Scientist: The target is a zinc-ribbon domain-containing protein from Novosphingobium: MPRWNAAGLMEPTSLTDAAALRLVVRPVCRCGHSMTFDPHGLWWHFHQRGWDDRLSQVRNRFWCICCRSQWHKKVRPLRIETVTERSAAVVLPMPPEREWKRQSRALR

The starting nanobody, numbered sequentially along its chain, is: EVQLVESGGGLVQPGRSLTLSCAASGFPFRLYYMGWYRQAPGKQRELVAAIFDGGANYADSVKGRFTISRDNAKNSIYLQMNSLRPEDTALYYCAAAPWLDDLLYWGQGTQVTVSS

This is the structural model for those sequences.
Amino acid sequence: MPRWNAAGLMEPTSLTDAAALRLVVRPVCRCGHSMTFDPHGLWWHFHQRGWDDRLSQVRNRFWCICCRSQWHKKVRPLRIETVTERSAAVVLPMPPEREWKRQSRALR
Amino acid sequence: EVQLVESGGGLVQPGRSLTLSCAASGFPFRLYYMGWYRQAPGKQRELVAAIFDGGANYADSVKGRFTISRDNAKNSIYLQMNSLRPEDTALYYCAAAPWLDDLLYWGQGTQVTVSS
């Protein structure tokens, strides 16, 4: 469920929330690199795998490409941001419309 | 749709060289971790070399012999294989990954056979 922040804005607490609010998901690494993901394809990727989609847990499924290339080591991002952007750099396969509609109805 | 098309495989003698190519489409090429994997019969698929903007890495068994490179204008990566050995015989796959676990896109593979 999304929640109100101290500034009075609605914030997502999960990938489901990010997709419903149409917020681009941005993992950010301590090394300074980041990547943007379309929220619906990302939600579908997690949903198909039964992964915890709470934003506090989502970072555990990402790894920084730059650190992997430089140090041969999976480095998890420092944080997951949700941002308003026109488009994301990564658009994963989208959910079937029926599956997303089922999930979005469950939020009500 | 992500597409990866490998080429350049073949039969070569030990000690010779071969260059593999992979043409990529359907994703923002510069933003993906790209690499070569190989699978010999009866073995698990293993990483050979990978490249991203900040650098390249190699399996220990190929360091000093193989070089990965990329050409952003052609949306392609290459694997220069020098001093080939019979144990390099395998099906070589181009692979692409975003920052996410359990997501690797694969090509169909190109066969490299090193024998006398």
């Amino acid at each position: 469920m999304p929640r109100w922040n101290a500034a009075g804005l609605m914030e997502p607490t999960s990938l489901t929330d990010a997709a419903a609010l149409r917020l681009v998901v941005r993992p950010v690494c301590r090394c300074g690199h980041s990547m943007t993901f379309d929220p619906h394809g990302l939600w579908w990727h997690f949903h198909q795998r039964g992964w915890d989609d709470r934003l506090s847990q989502v970072r555990n499924r990402f790894w920084c490409i730059c650190c992997r290339s430089q140090w041969h080591k999976k480095v998890r991002p420092l944080r997951i941001e949700t941002v308003t952007e026109r488009s994301a750099a990564v658009v994963l396969p989208m959910p079937p419309e029926r599956e997303w509609k089922r999930q979005s109805r469950a939020l009500r | 749709e992500v597409q990866l098309v490998e080429s350049g495989g073949g039969l070569v003698q030990p000690g010779r060289s071969l260059t593999l190519s992979c043409a990529a489409s359907g994703f923002p090429f510069r933003l993906y971790y790209m690499g070569w994997y190989r699978q010999a019969p009866g073995k698990q698929r293993e990483l050979v070399a990978a490249i991203f903007d900040g650098g390249a890495n190699y399996a220990d068994s190929v360091k000093g012999r193989f070089t990965i490179s990329r050409d952003n204008a052609k949306n392609s990566i290459y694997l220069q294989m020098n001093s080939l050995r019979p144990e390099d015989t395998a099906l070589y796959y181009c692979a692409a990954a975003p920052w996410l676990d359990d997501l690797l896109y694969w090509g169909q593979g190109t066969q490299v056979t090193v024998s006398s």

Colleague: Every structure and outcome here is a computed prediction, unconfirmed by experiment.

Scientist: What does swapping the binder's aspartate 101 to leucine do in CDR3?

Colleague: It is expected to hurt. A negative charge gives way to a hydrophobic side chain, but neither version is placed reliably on the target, so contacts cannot explain the result.

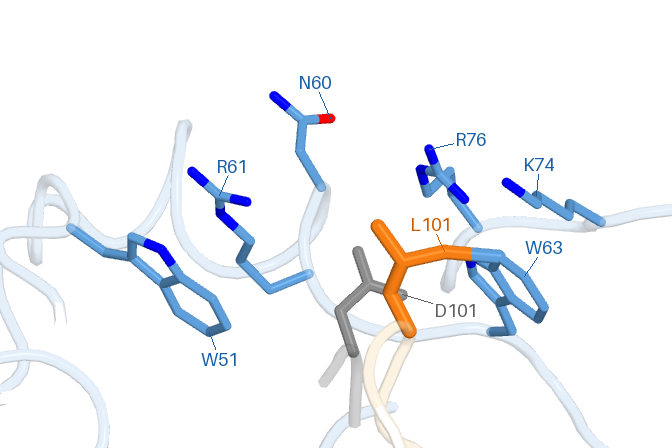
Aspartate 101 to leucine, with the old side chain gray, the new one orange and target residues, including Asn60, Arg61 and Trp63, blue. Only one of the repeated predictions is pictured each time, with dashes for its possible hydrogen bonds; a bond that most other predictions lack is treated as absent in the text.

Scientist: And aspartate 101 to isoleucine, with leucine 31 to asparagine in CDR1?

Colleague: That is also expected to hurt. CDR3 becomes greasier and CDR1 more polar, still without a dependable binding mode to interpret. The starting design remains the incumbent.

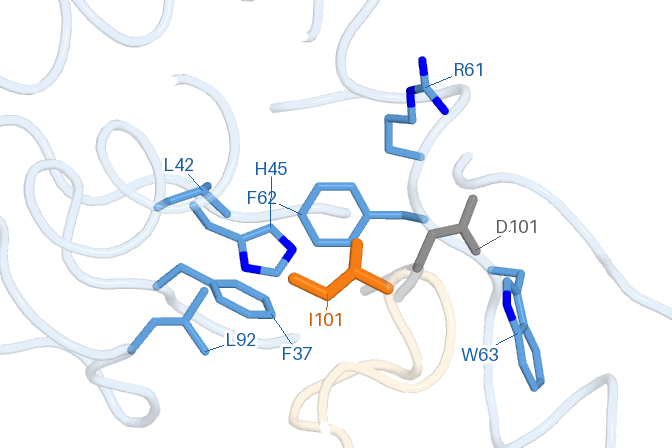
Aspartate 101 to isoleucine, with target Phe37, Leu42 and Phe62.

Scientist: What about tyrosine 33 to arginine in CDR1, with aspartate 101 to lysine?

Colleague: This pair is expected to help, and the mutant becomes the incumbent. The binder now has a definite placement. Its Lys101 hydrogen-bonds to the backbone of target Asn60, pairs backbone to backbone with Arg61, and lies against Arg61, Phe62 and Trp63. Binder Arg33 rests on target Ile65 and Arg68, despite the latter's like charge. Both new side chains have long aliphatic stems that may suit this packing, but neither swap can be credited alone.

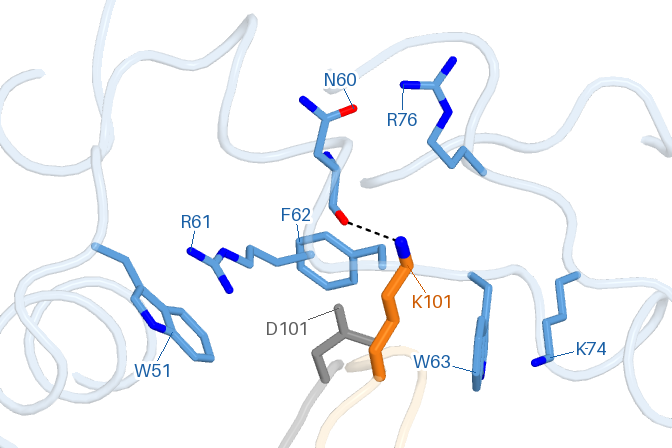
Aspartate 101 to lysine, with target Asn60, Arg61, Phe62 and Trp63.

Scientist: How does glycine 55 to glutamine in CDR2 fare alongside tryptophan 99 to valine in CDR3?

Colleague: It is expected to hurt badly, and the placement becomes uncertain. Binder Gly55 only grazes target Ser69 and Gln70, but Trp99 nestles among target residues including Pro27, Met35, Phe62, Ile65 and Pro77. It also hydrogen-bonds to target His33 and pairs its backbone with that of Trp63. Valine probably cannot fill that space, though the glutamine may contribute to the loss.

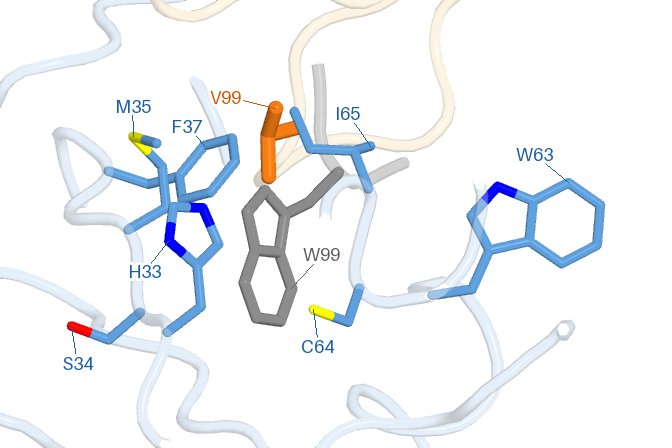
Tryptophan 99 to valine, overlaid on the incumbent's pose, with target His33, Met35 and Trp63.

Scientist: Suppose we swap leucine 31 to phenylalanine and leucine 100 to tyrosine.

Colleague: Together they are expected to hurt a great deal. In the incumbent, Leu31 touches target Met35 and Ala89, while Leu100 in CDR3 sits against target Leu42 and Phe62. The mutant has no reliable fit. Either ring might crowd its site, or tyrosine's hydroxyl might be unwelcome among hydrophobic neighbours.

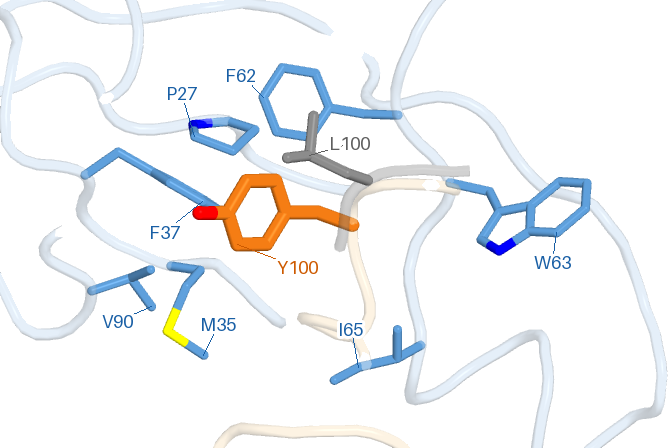
Leucine 100 to tyrosine, overlaid on the incumbent's pose, with target Phe37, Phe62 and Val90.

Scientist: What of isoleucine 51 to asparagine in CDR2, plus tryptophan 99 to leucine?

Colleague: These are expected to hurt severely, leaving no clear binding mode. Leucine keeps position 99 hydrophobic but lacks the broad indole ring and its hydrogen-bond donor. Binder Ile51 only brushes target Ser69, although a polar replacement could also disturb the nanobody's own packing.

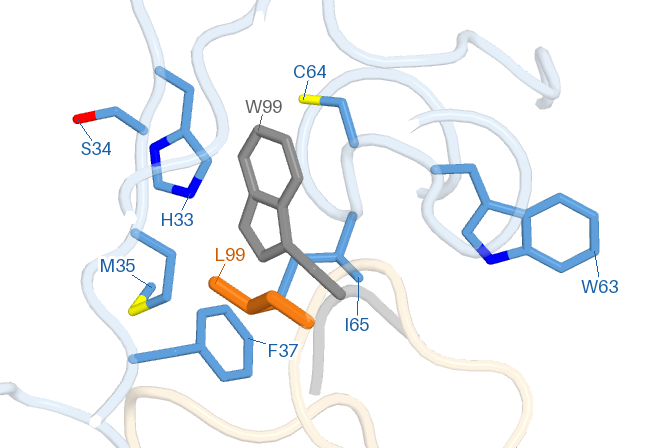
Tryptophan 99 to leucine, overlaid on the incumbent's pose, with target His33, Trp63 and Ile65.

Scientist: And tyrosine 32 to tryptophan in CDR1, with leucine 100 to asparagine?

Colleague: The combination is expected to hurt greatly, with no convincing placement. Binder Tyr32 has only glancing contact with target Ile65, Val90 and Leu92. Putting an amide against target Leu42 and Phe62 plausibly costs hydrophobic packing, but the bulkier tryptophan could matter too.

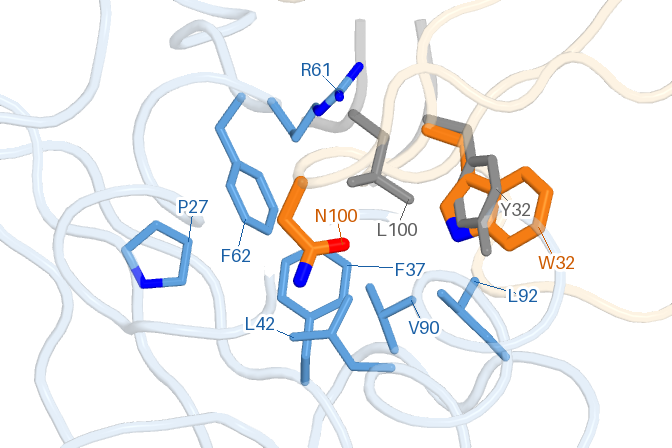
Leucine 100 to asparagine and tyrosine 32 to tryptophan, overlaid on the incumbent's pose, with target Leu42, Phe62 and Val90.

Scientist: What happens with leucine 31 to isoleucine and lysine 101 to tyrosine?

Colleague: They are expected to hurt substantially. The pose that held binder Lys101 along target Asn60 to Trp63 is no longer dependable. Tyrosine could form the same backbone bond, so lysine's charge or flexibility may matter, unless the altered branching at 31 is responsible.

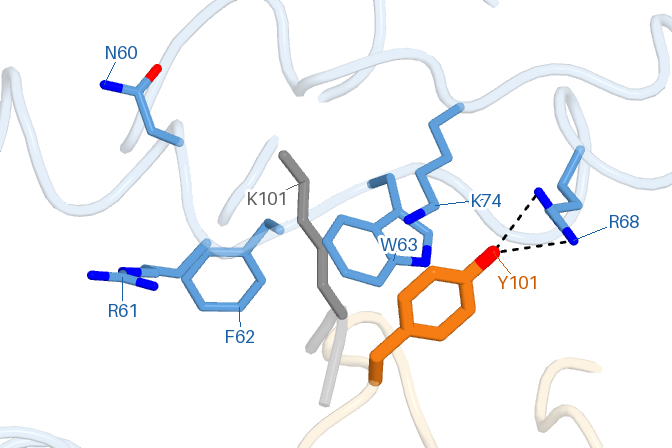
Lysine 101 to tyrosine, with target Asn60, Arg61 and Trp63.

Scientist: Within CDR3, how about tryptophan 99 to glutamine and aspartate 102 to tyrosine?

Colleague: That is expected to hurt heavily, and the binder finds no settled position. Glutamine can donate a hydrogen bond but cannot reproduce the indole's packing. Tyrosine also removes the charge of binder Asp102, which forms a salt bridge with target Arg49, hydrogen-bonds to His45 and touches Trp51. Either loss could count.

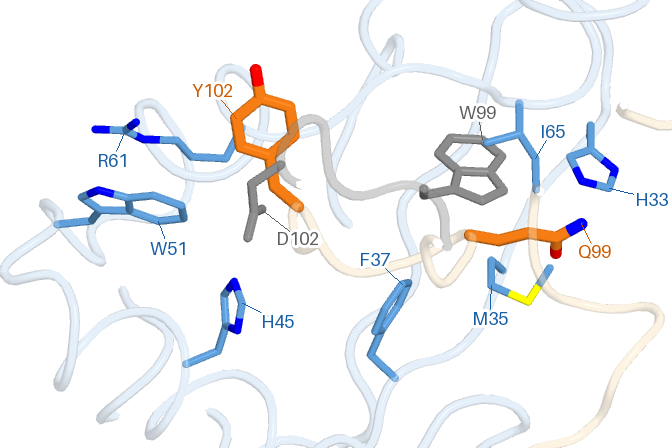
Tryptophan 99 to glutamine and aspartate 102 to tyrosine, overlaid on the incumbent's pose, with target His33, His45 and Trp51.

Scientist: And leucine 100 to threonine with lysine 101 to tryptophan?

Colleague: Again the swaps are expected to hurt badly, with the placement in doubt. Threonine offers target Leu42 and Phe62 less hydrophobic surface, while tryptophan puts a rigid ring where the flexible lysine lay. Their effects cannot be separated.

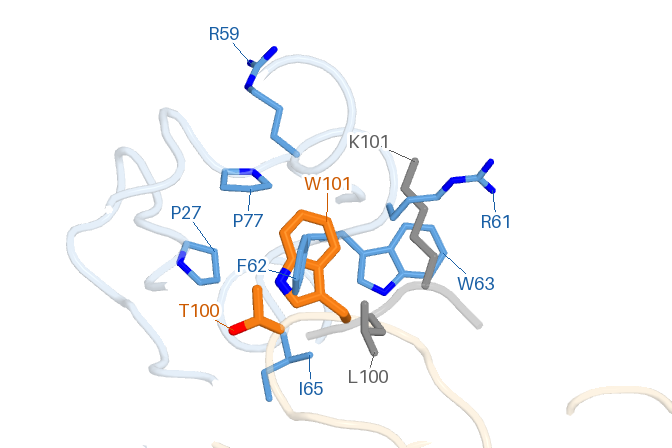
Leucine 100 to threonine and lysine 101 to tryptophan, overlaid on the incumbent's pose, with target Arg61, Phe62 and Trp63.

Scientist: What comes of aspartate 53 to serine in CDR2 and leucine 104 to valine in CDR3?

Colleague: Little difference is expected, so the incumbent stays. Binder Asp53 scarcely reaches target Gln70, and neither the serine nor either residue at 104 keeps a steady contact, which may explain the tolerance. Binder Lys101 loses its packing against target Phe62 at no evident cost.

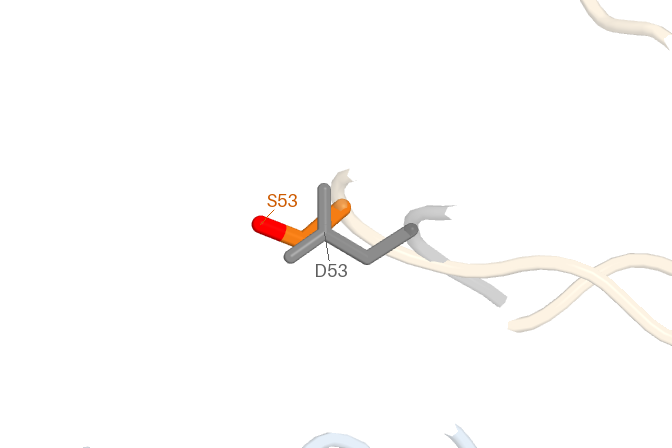
Aspartate 53 to serine, with no target residue near enough to draw.

Scientist: What does leucine 31 to phenylalanine do alone?

Colleague: It is expected to be about neutral and is not kept. The ring meets target Met35 and Ala89 as leucine does, while binder Lys101 again slips off target Phe62. This suggests that tyrosine at 100 was the main liability when paired with this swap earlier.

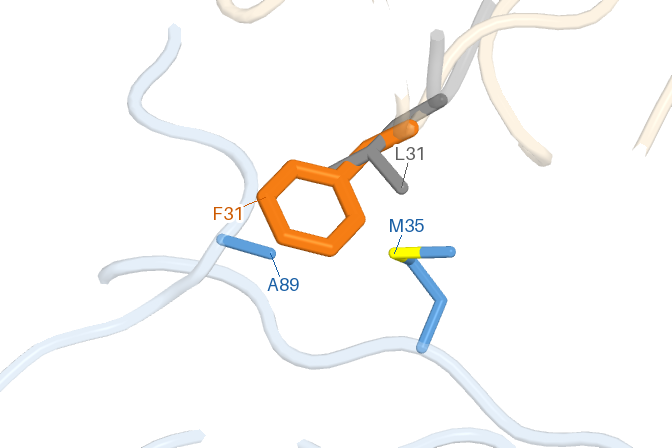
Leucine 31 to phenylalanine, with target Met35 and Ala89.

Scientist: How about alanine 97 to aspartate in CDR3?

Colleague: It is expected to help and is carried forward. Alanine has no steady contact, and aspartate only skims target Ile65, which hardly explains the gain. Elsewhere, binder Pro28 and Pro98 now meet target Ala89 and Val90 respectively, and binder Asp53 gains a backbone hydrogen bond to Gln70. Meanwhile the binder's Leu31 loses packing with Ala89, its Lys101 with Phe62, and its Asp102 the bond to His45. The benefit may come from the loops settling differently.

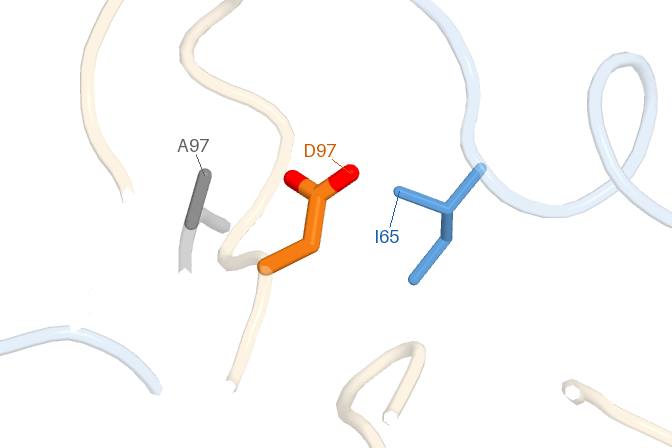
Alanine 97 to aspartate, with target Ile65.

Scientist: And glycine 55 to arginine with leucine 100 to phenylalanine?

Colleague: These are expected to help, giving a new incumbent. Binder Arg55 lies against target Ser69 and Gln70, which glycine hardly reached. Nearby, binder Asn57 gains packing with Ser69 and a hydrogen bond to its backbone, while Asp53 loses its bond to Gln70. Leu100 by now contacts target Phe37, Leu42, Arg61, Phe62 and Leu92. Phenylalanine keeps all but Arg61 and may fill this hydrophobic pocket better, though either swap could supply the gain.

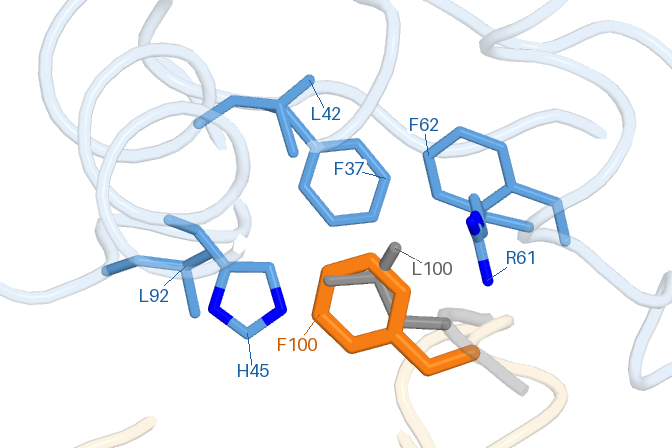
Leucine 100 to phenylalanine, with target Phe37, Leu42, Phe62 and Leu92.

Scientist: What if we swap phenylalanine 100 to valine?

Colleague: That alone is expected to hurt sharply. Valine retains target Phe37 and Phe62 and picks up His45, but loses Leu42 and Leu92. Binder Trp99 also loses target Cys29, while Leu31 gains packing with target Met35. The pocket seems to need size as well as hydrophobicity.

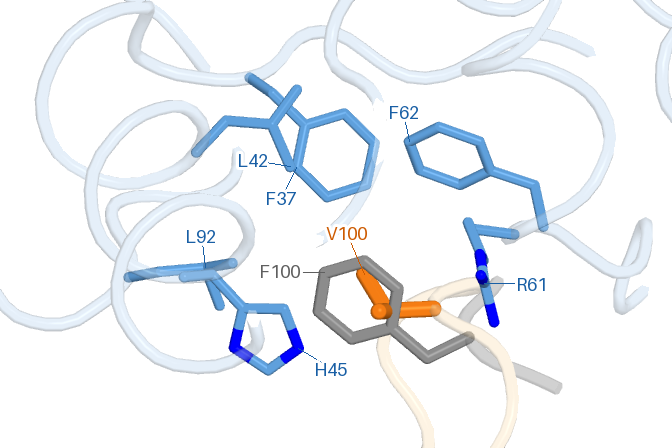
Phenylalanine 100 to valine, with target Phe37, Leu42, His45 and Leu92.

Scientist: How do leucine 31 to tyrosine and phenylalanine 52 to methionine fare?

Colleague: They are expected to hurt greatly, leaving no trustworthy pose. Binder Phe52, in CDR2, rests on target His33, Ile65, Cys66 and Ser69, whereas Leu31 now makes only light contact. Losing the flat ring is a plausible cause, but the tyrosine is not ruled out.

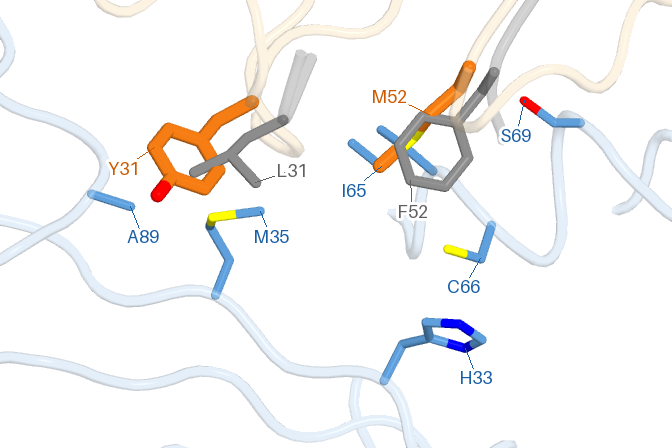
Phenylalanine 52 to methionine and leucine 31 to tyrosine, with target His33, Met35, Ile65 and Ser69.

Scientist: And arginine 55 to glycine, with lysine 101 to leucine?

Colleague: This pairing is expected to hurt severely, and the placement turns unreliable. Glycine gives up the side chain lying on target Ser69 and Gln70. Yet earlier incumbents hold a pose with Gly55, so suspicion leans toward the shorter, uncharged leucine replacing lysine beside target Arg61 and Trp63.

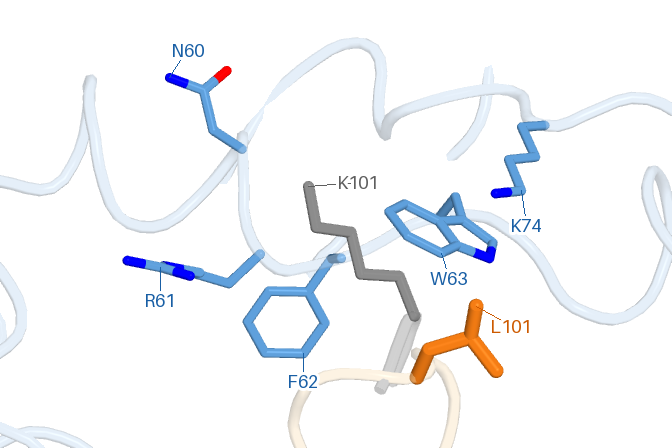
Lysine 101 to leucine, with target Asn60, Arg61 and Trp63.

Scientist: What about proline 28 to asparagine in CDR1, with phenylalanine 100 to serine?

Colleague: They are expected to hurt a lot. Serine hydrogen-bonds to the backbone of target Arg61 but gives up the ring's hydrophobic contacts, and asparagine only grazes target Ala89, where proline sat snugly. The new bond apparently cannot repay the lost packing.

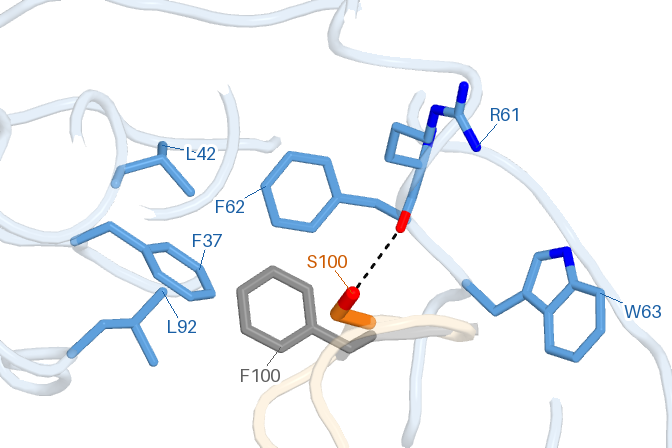
Phenylalanine 100 to serine, with target Phe37, Leu42, Arg61 and Phe62.

Scientist: And leucine 104 to tyrosine?

Colleague: It is expected to hurt, so the incumbent stands. Binder Leu104, earlier without a steady partner, now leans on target His45. Tyrosine loses that contact and merely brushes target Arg68, perhaps because its longer ring does not fit the same spot.

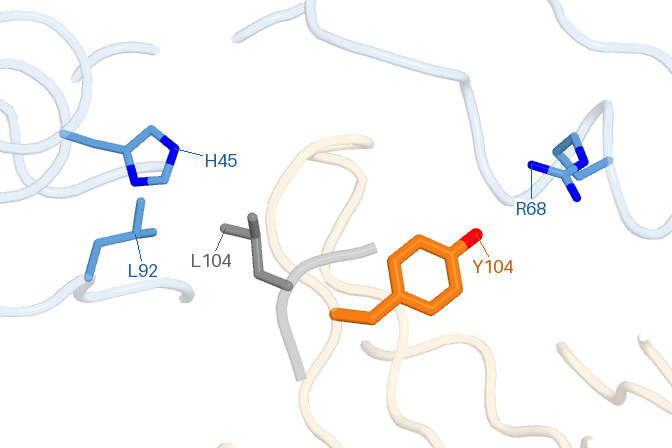
Leucine 104 to tyrosine, with target His45, Arg68 and Leu92.

Scientist: Which design comes out best overall?

Colleague: The one carrying Arg33, Arg55, Asp97, Phe100 and Lys101. It is predicted to be far better than the start, with a confidently modelled interface: EVQLVESGGGLVQPGRSLTLSCAASGFPFRLYRMGWYRQAPGKQRELVAAIFDGRANYADSVKGRFTISRDNAKNSIYLQMNSLRPEDTALYYCAADPWFKDLLYWGQGTQVTVSS

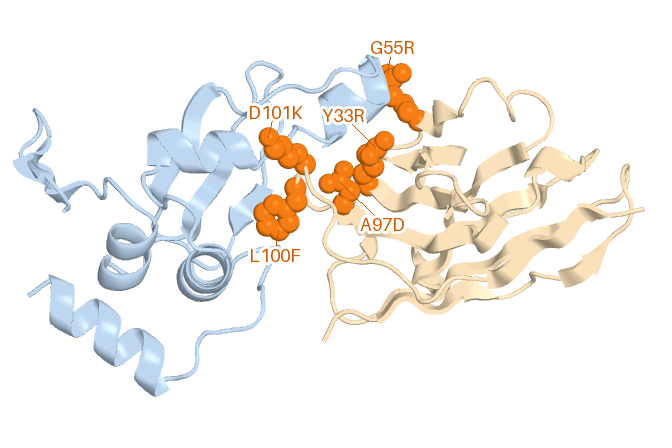
The whole final complex, with the target pale blue, the binder pale orange and side chains that differ from the start as orange spheres.

Scientist: So what does this target want from a binder?

Colleague: The predictions favor an interface centred on CDR3. That means tryptophan at 99 packing around target His33 and Trp63, a large nonpolar ring at 100 against target Phe37, Leu42, Phe62 and Leu92, and flexible lysine at 101 along target Asn60 and Arg61. Aspartate at 97 seems to help indirectly, and leucine at 104 suits target His45. Around that core, binder Arg33, Phe52, Arg55 and Asn57 cover the target's stretch from Ile65 to His72.

Single swaps support the choices at 97, 100 and 104, while the others rest on contacts and paired swaps. Positions 31 and 53 show some tolerance. The predictions argue against shrinking Trp99, putting small or polar side chains at 100, placing aliphatic or aromatic residues at 101, and using tyrosine at 104.